Target, YcfA-like protein: MTAQKIFRDLGWTKTNESQCSIIYEKGFRTISFLRNSNDLNIVDSSGHIDMECLKAILQQCKELGWIDN

Starting antibody Fv, with heavy (HC) and light (LC) chains each numbered sequentially: VH: QVQLVQSGAEVKKPGSSVKVSCKASGGYKRFPVYHWVRQAPGQGLEWMGEILERFGATDYNQRFKGRVTITADESTSTAYMELSSLRSEDTAVYYCARIEALGESVVITIWGQGTLVTVSS VL: DIVMTQTPLSLSVTPGQPASISCRSSQSLVDIDADERLHWYLQKPGQSPQLLIYEASSRASGVPDRFSGSGSGTDFTLKISRVEAEDVGVYYCMQSTESTNTFGQGTKLEIK

Here is the predicted structure of the unmutated complex.
Amino acid sequence: MTAQKIFRDLGWTKTNESQCSIIYEKGFRTISFLRNSNDLNIVDSSGHIDMECLKAILQQCKELGWIDN
Amino acid sequence: QVQLVQSGAEVKKPGSSVKVSCKASGGYKRFPVYHWVRQAPGQGLEWMGEILERFGATDYNQRFKGRVTITADESTSTAYMELSSLRSEDTAVYYCARIEALGESVVITIWGQGTLVTVSS
Amino acid sequence: DIVMTQTPLSLSVTPGQPASISCRSSQSLVDIDADERLHWYLQKPGQSPQLLIYEASSRASGVPDRFSGSGSGTDFTLKISRVEAEDVGVYYCMQSTESTNTFGQGTKLEIK
């Protein structure tokens, strides 16, 4: 299952995809994968990430080659 | 509706630099990504690089090997492309472009009007 | 870099007749989501490029249905079912894989 499919099933929309970044948005929440620095930025007022969202993040990191499969 | 408006045509001497601006007006986008593409007279399109405005993250076509610098100013919604050590081969129309989400796809969709840069002695 | 090769480089078409443009890549443009990272642009005389087809087969907003895209992997085709005078210009394919963006050389379409 690809990260995009997992995020979509959780109600997130991919709004950016380029050599620099992949960004998903859901309402005011944002998860940005920054390819140049191999890290991510999360904008979420609650400060919480549930386990299903964490699984989507993990899968994206695997697809980017940031972590091993 | 978003428009990308570029700075005017320039005439430059070999060895100098040029900086072309690209101002976005209209439709708000939280994380704009701008691309720069050039076209020499009678030639095809050549991708130069991109910038994610919010984070200043860039990627460049290695063909330009440090001669191109792309920057952005979020407060004015303006991207810039600077090309240094100009040669006659750099004579071209320089386009800025921006990605948009189309359904589940993200693709270069909005283009500026182009800026002619002429390099001659 | 991925090399994008278009054929033909020039095409002269009688109005109302079909046209077909081929684009081949040096490696597969299929991403992990099974999407084709191949797009088509038209540059009309004196204008900036405009998006026609994205992800091989999806028409951009406002593009007439006489334009269609097909293909997968390394071989892609843009078809115009009935060429009209407004279709004159240069057609480019472009790949947008995560490593680079490159354009084909362009195919000039003229009315004869």

All structures and binding outcomes here were predicted by a computer model, and none was measured.

The first mutant combined HC p.Lys29Ser with HC p.Ile99Pro and was predicted to bind about as tightly as the starting design, which remained the parent, the best design so far. HC Lys29 had only grazed target Thr15, while HC Ile99 in CDR-H3 had rested against target Asn16. Neither replacement kept a steady contact. New hydrogen bonds from HC Glu104 to target Gln4 may have offset the loss.

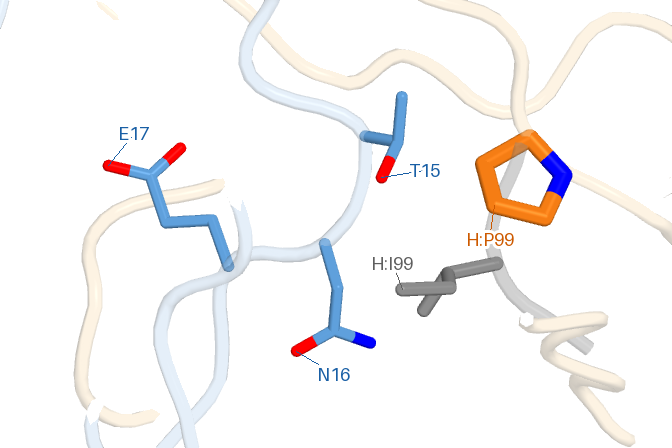
HC p.Ile99Pro near target Thr15, Asn16 and Glu17, with the old side chain gray, the new one orange and target residues blue. Each close-up shows one of several predicted models, with close polar atoms joined by dashes; a bond that most other predictions lack is treated as absent in the text.

Pairing HC p.Ala57Tyr with LC p.Arg37Asn gave a mutant predicted to bind more weakly. In the parent, HC Ala57 in CDR-H2 lay against target Cys20, and LC Arg37 in CDR-L1 formed a salt bridge with target Glu17. The mutant could not be placed reliably on the target, so crowding by tyrosine and loss of the charge pair were only possible explanations.

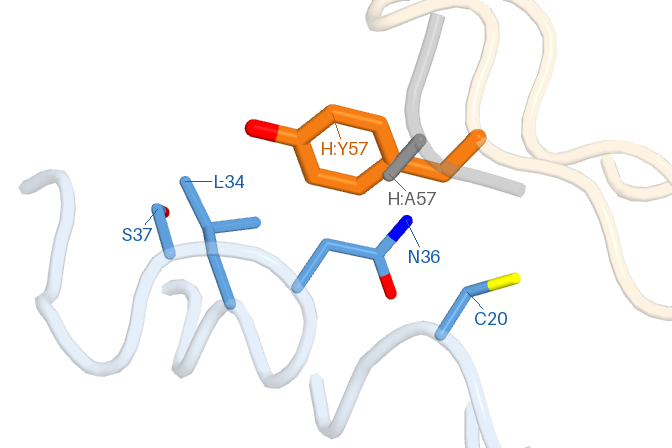
HC p.Ala57Tyr with target Cys20, Leu34, Asn36 and Ser37.

With LC p.Arg37Lys and LC p.Ser99Gly, the antibody was predicted to bind more tightly. Lysine kept the salt bridge to target Glu17 and, in this model, avoided arginine's close approach to the similarly charged target Lys14. In CDR-L3, serine had hardly reached target Gln19, whereas glycine hydrogen-bonded to it through the backbone, perhaps helped by its flexibility. Some contacts elsewhere lapsed, including the backbone bond from LC Glu98 to the same glutamine. Either swap could have supplied the gain, and both entered the new parent.

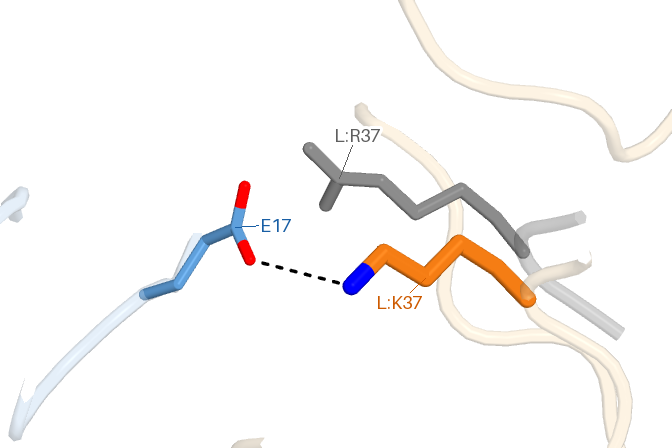
LC p.Arg37Lys beside target Glu17.

The mutant carrying HC p.Glu50Asp and HC p.Ile99Val was predicted to bind far more weakly. HC Glu50 in CDR-H2 had hydrogen-bonded to the backbone of target Gln19 and touched target Cys20, while HC Ile99 had met target Asn16. Each swap preserved the chemistry but removed a carbon, so lost reach was a plausible cause, although there was no dependable model of the complex to confirm it.

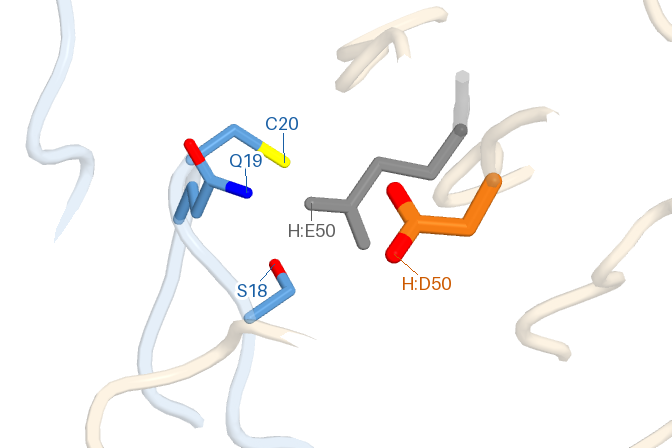
HC p.Glu50Asp with target Ser18, Gln19 and Cys20.

HC p.Asp59Arg, made alone, left predicted binding about the same, and the parent was kept. This CDR-H2 aspartate had leaned on target Gln19. Arginine did so too, and also reached target Cys20 and hydrogen-bonded to target Asn36 and the backbone of target Arg35. The contacts did not explain why these additions brought no benefit, a reminder that a busier interface need not be a better one.

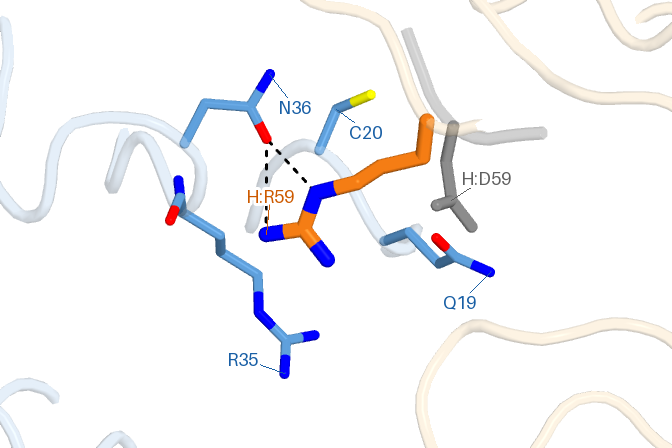
HC p.Asp59Arg among target Gln19, Cys20, Arg35 and Asn36.

Combining HC p.Glu104Ser with LC p.Thr97Asn yielded a mutant predicted to bind much like the parent. In CDR-H3, serine traded glutamate's salt bridge with target Arg8 for a backbone hydrogen bond to target Gln4, while the LC swap removed a faint contact with target Gln19. Elsewhere, HC Arg30 lost its salt bridge to target Glu25 and HC Glu50 gained a bond to target Ser18. Gains and losses may have balanced, and neither swap was retained.

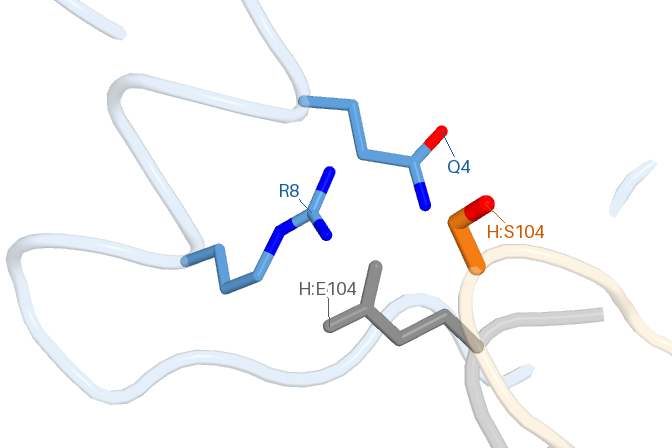
HC p.Glu104Ser near target Gln4 and Arg8.

After HC p.Phe31Asn, predicted binding was essentially unchanged, so the parent stood. The CDR-H1 ring had covered target Ile23, Glu25 and Thr30. Asparagine still touched the isoleucine, hydrogen-bonded to the glutamate and made a backbone bond to target Asn16. Polar contacts apparently could replace some aromatic packing on these strands, whose surface mixed both kinds of chemistry.

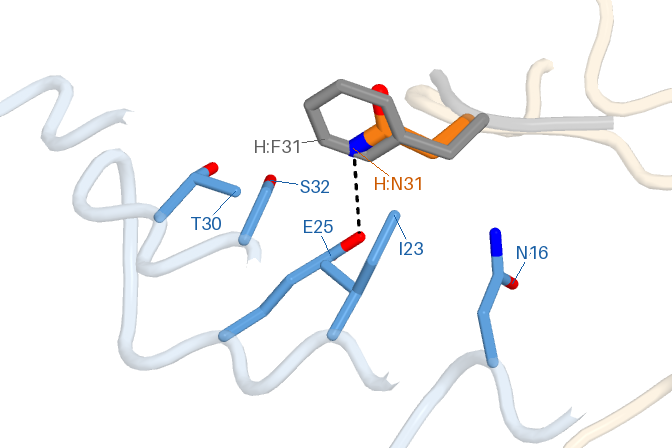
HC p.Phe31Asn with target Asn16, Ile23, Glu25, Thr30 and Ser32.

The HC p.Val33Glu mutant was predicted to bind far more tightly and became the parent. Valine in CDR-H1 had scarcely reached target Asn16. Glutamate packed against that residue and hydrogen-bonded to it, as well as to target Ser18 and Ser21. A longer side chain ending in a carboxylate probably suited this cluster of amide and hydroxyl donors, to which valine could offer no acceptor. Nearby, HC Glu50 shifted its hydrogen bond from the target Gln19 backbone to target Ser18.

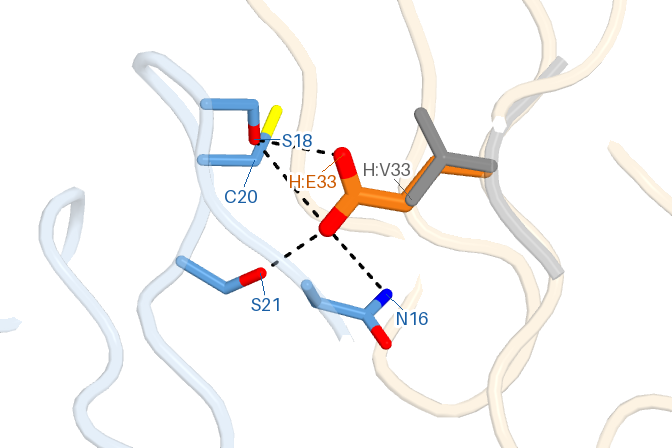
HC p.Val33Glu among target Asn16, Ser18, Cys20 and Ser21.

With HC p.Glu50Met, the antibody was predicted to bind far more weakly. Methionine preserved the packing against target Cys20 but not the hydrogen bond to target Ser18. HC Glu33 also lost its bonds to target Asn16 and Ser21. This single swap suggested that the two glutamates worked as one polar network, which a nonpolar side chain of similar length could not sustain.

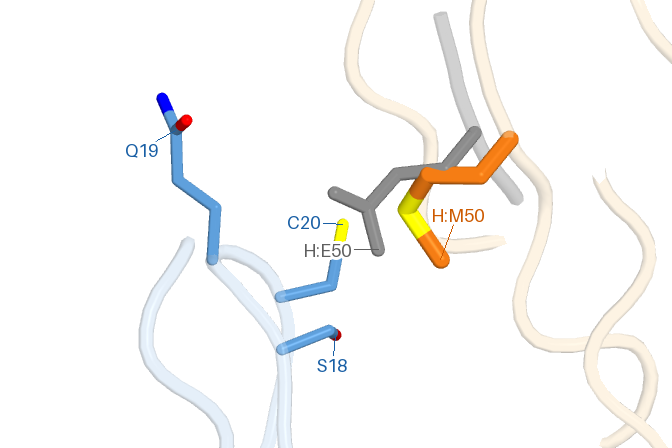
HC p.Glu50Met beside target Ser18, Gln19 and Cys20.

Two CDR-L1 swaps, LC p.Ile32Phe and LC p.Asp35Ser, produced a mutant predicted to bind more weakly. Phenylalanine lay against target Glu63 as isoleucine had, and serine gave up aspartate's marginal contact with target Gln4. Between them, LC Asp33 lost its hydrogen bond to target Thr2 and its packing against target Gln4. The cost may therefore have come indirectly, through a disturbed neighbor.

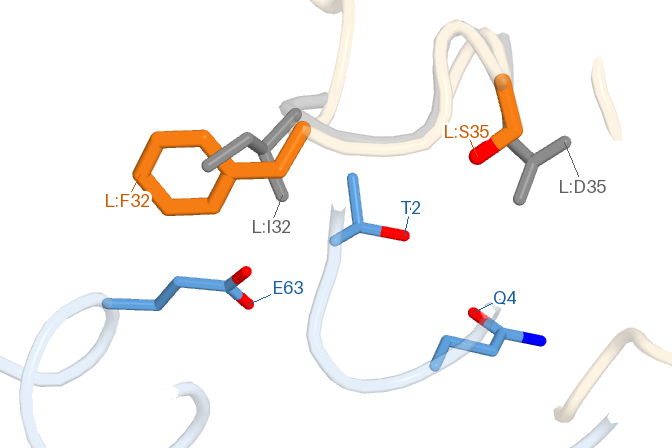
LC p.Ile32Phe and LC p.Asp35Ser with target Thr2, Gln4 and Glu63.

When HC p.Arg30Ile was joined by HC p.Glu33Leu, the mutant was predicted to bind far more weakly. The CDR-H1 arginine had formed a salt bridge with target Glu25, bonded to the target Gly27 backbone and lain against target Phe28 and Thr30. Isoleucine merely brushed target Glu25. Leucine stayed near target Asn16, Ser18 and Ser21, but its side chain could not hydrogen-bond to them. Both polar losses probably mattered, though their shares could not be separated.

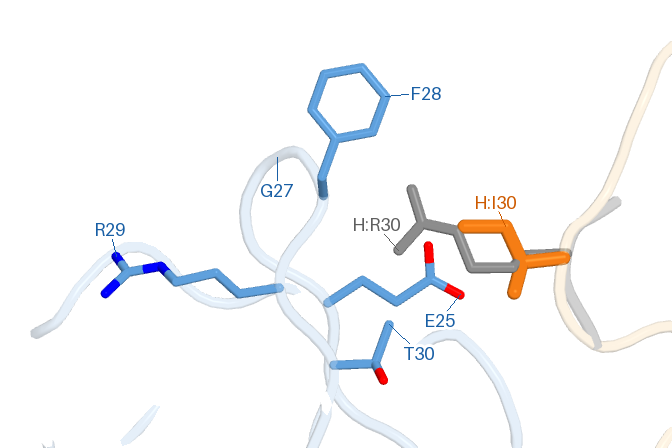
HC p.Arg30Ile near target Glu25, Gly27, Phe28 and Thr30.

A mutant bearing HC p.Arg30Tyr and LC p.Gly99Ser was predicted to bind more weakly. Tyrosine retained only the packing against target Thr30, lacking arginine's charge to pair with target Glu25. Restoring serine removed the backbone bond from LC position 99 to target Gln19, although LC Thr97 and Glu98 picked up similar bonds. That compensation pointed toward the arginine as the greater loss, without proving it.

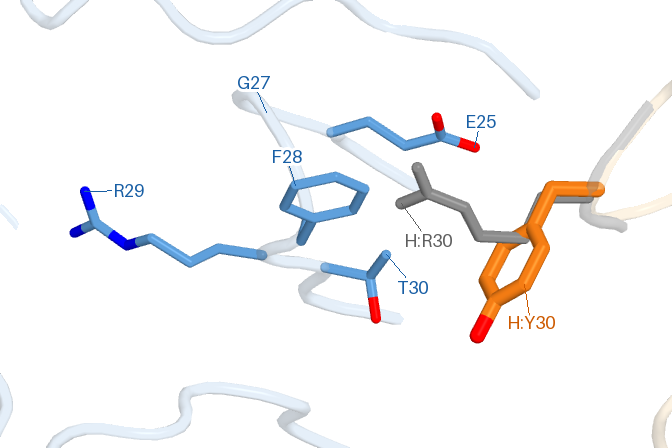
HC p.Arg30Tyr with target Glu25, Gly27, Phe28 and Thr30.

LC p.Asp33Asn together with LC p.Glu98Pro gave an antibody predicted to bind more tightly. Asparagine kept aspartate's contacts with target Thr2 and Gln4 and added a hydrogen bond to the latter, possibly because an amide can donate as well as accept. Proline only skimmed target Gln19 and Arg35, but it replaced a glutamate with no stable contact in the parent and might have stiffened CDR-L3. HC Trp47 and Glu50 also gained contacts with target Gln19. Both swaps passed into the new parent, with their separate effects unknown.

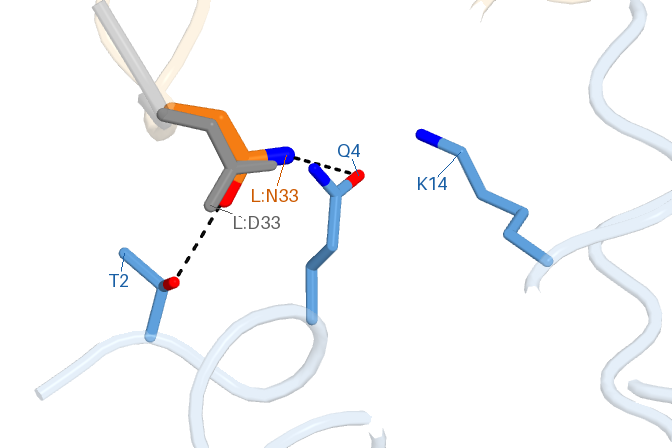
LC p.Asp33Asn beside target Thr2, Gln4 and Lys14.

With LC p.Asn33Asp and LC p.Thr100Pro, the mutant was predicted to bind more weakly. Returning to aspartate removed the hydrogen bond to target Gln4. Proline, which has no backbone NH and restricts loop shape, lost the backbone bond that LC Thr100 had made to target Gln19. The result fitted a preference for asparagine at LC position 33, but the proline could equally have been responsible.

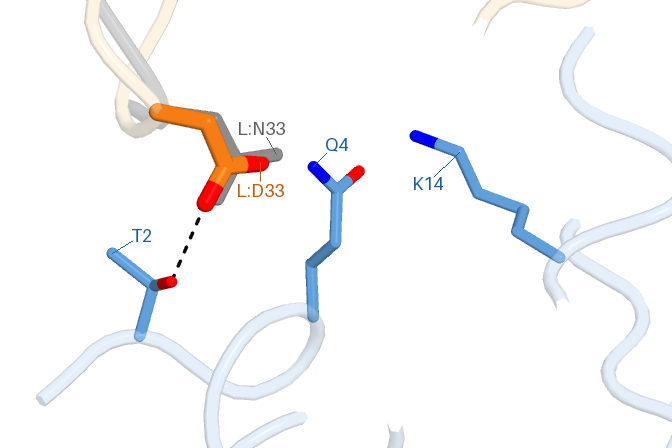
LC p.Asn33Asp beside target Thr2, Gln4 and Lys14.

The combination of HC p.Asp59Glu and LC p.Gly99Lys was predicted to bind more weakly than the parent. Glutamate preserved aspartate's contacts with target Gln19 and Asn36 and also touched target Cys20. Lysine lost glycine's backbone bond to target Gln19, and LC Thr97 and HC Trp47 lost contacts with that residue too. A long side chain in place of glycine may have upset the fit around the glutamine, though neither swap was tested alone.

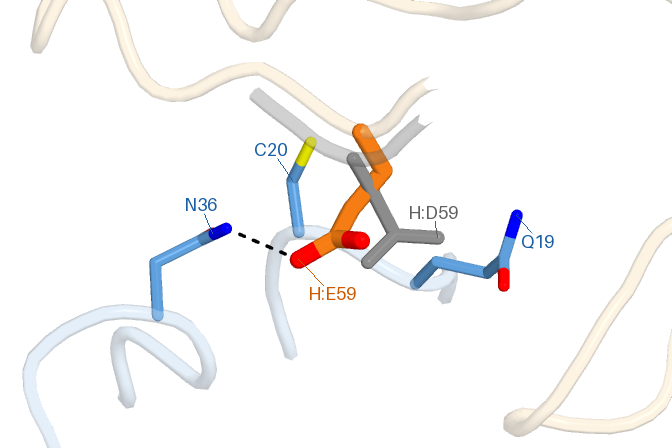
HC p.Asp59Glu with target Gln19, Cys20 and Asn36.

Introducing HC p.Ile99Val with LC p.Asp35Leu made a mutant predicted to bind more weakly. Valine lost isoleucine's packing against target Asn16, while leucine, like aspartate, only grazed target Gln4. HC Lys29 also lost a hydrogen bond to target Asn16, and HC Ala101 its contact with target Thr15. Loosening along this strand was a possible cause, but the lost isoleucine contact was an incomplete explanation, since the earlier mutant with proline there had shed it without evident cost.

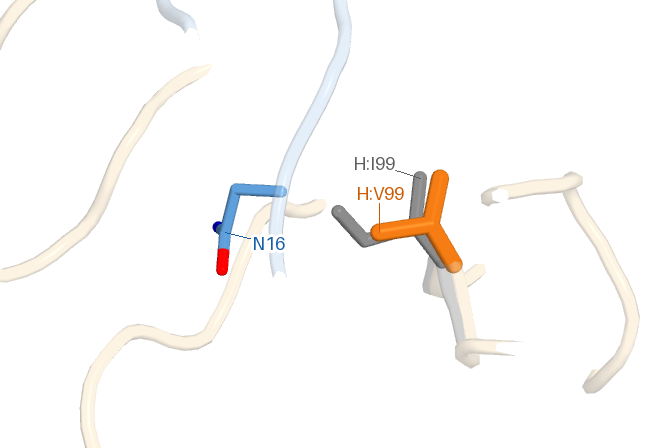
HC p.Ile99Val near target Asn16.

The best design overall carried HC p.Val33Glu with LC p.Asp33Asn, p.Arg37Lys, p.Glu98Pro and p.Ser99Gly. It was predicted to bind far more tightly than the starting antibody, and its interface was modelled with confidence.

Its sequence: VH: QVQLVQSGAEVKKPGSSVKVSCKASGGYKRFPEYHWVRQAPGQGLEWMGEILERFGATDYNQRFKGRVTITADESTSTAYMELSSLRSEDTAVYYCARIEALGESVVITIWGQGTLVTVSS VL: DIVMTQTPLSLSVTPGQPASISCRSSQSLVDINADEKLHWYLQKPGQSPQLLIYEASSRASGVPDRFSGSGSGTDFTLKISRVEAEDVGVYYCMQSTPGTNTFGQGTKLEIK

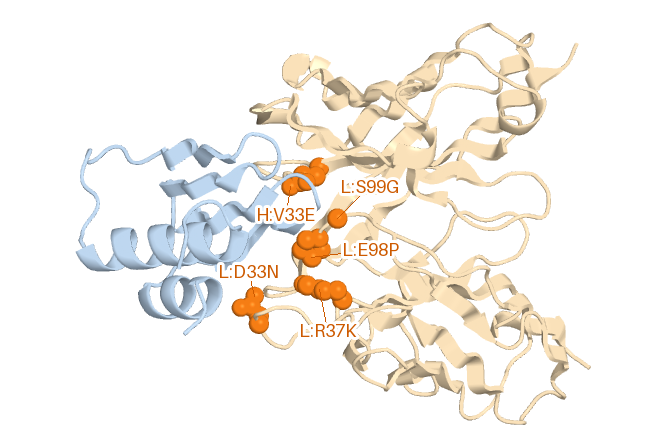
The whole final complex, with the target pale blue, the antibody pale orange and side chains that differ from the start as orange spheres.

Above all, the predictions favored hydrogen-bond acceptors with enough reach for target Asn16, Ser18 and Ser21, supplied by glutamates at HC positions 33 and 50. Single swaps supported both. On the less direct evidence of paired swaps, they favored arginine at HC position 30 opposite target Glu25, lysine at LC position 37 opposite target Glu17, and asparagine at LC position 33 beside target Thr2 and Gln4. They also preferred a CDR-L3 with LC Pro98, Gly99 and Thr100, a loop that offered its backbone to target Gln19. HC Leu52 and Phe55 provided nonpolar packing against target Ile23 and Leu34, respectively, but were never varied.

The changes to avoid, by these predictions, were nonpolar residues in place of either key glutamate. Mutants that shortened HC Glu50, replaced HC Arg30, put valine at HC position 99 or added a side chain at LC position 99 also fared worse, as did those with aromatic rings at HC position 57 or LC position 32, though always alongside another swap. Asparagine at HC position 31 and arginine at HC position 59 were tolerated, but their new hydrogen bonds brought no predicted gain in binding.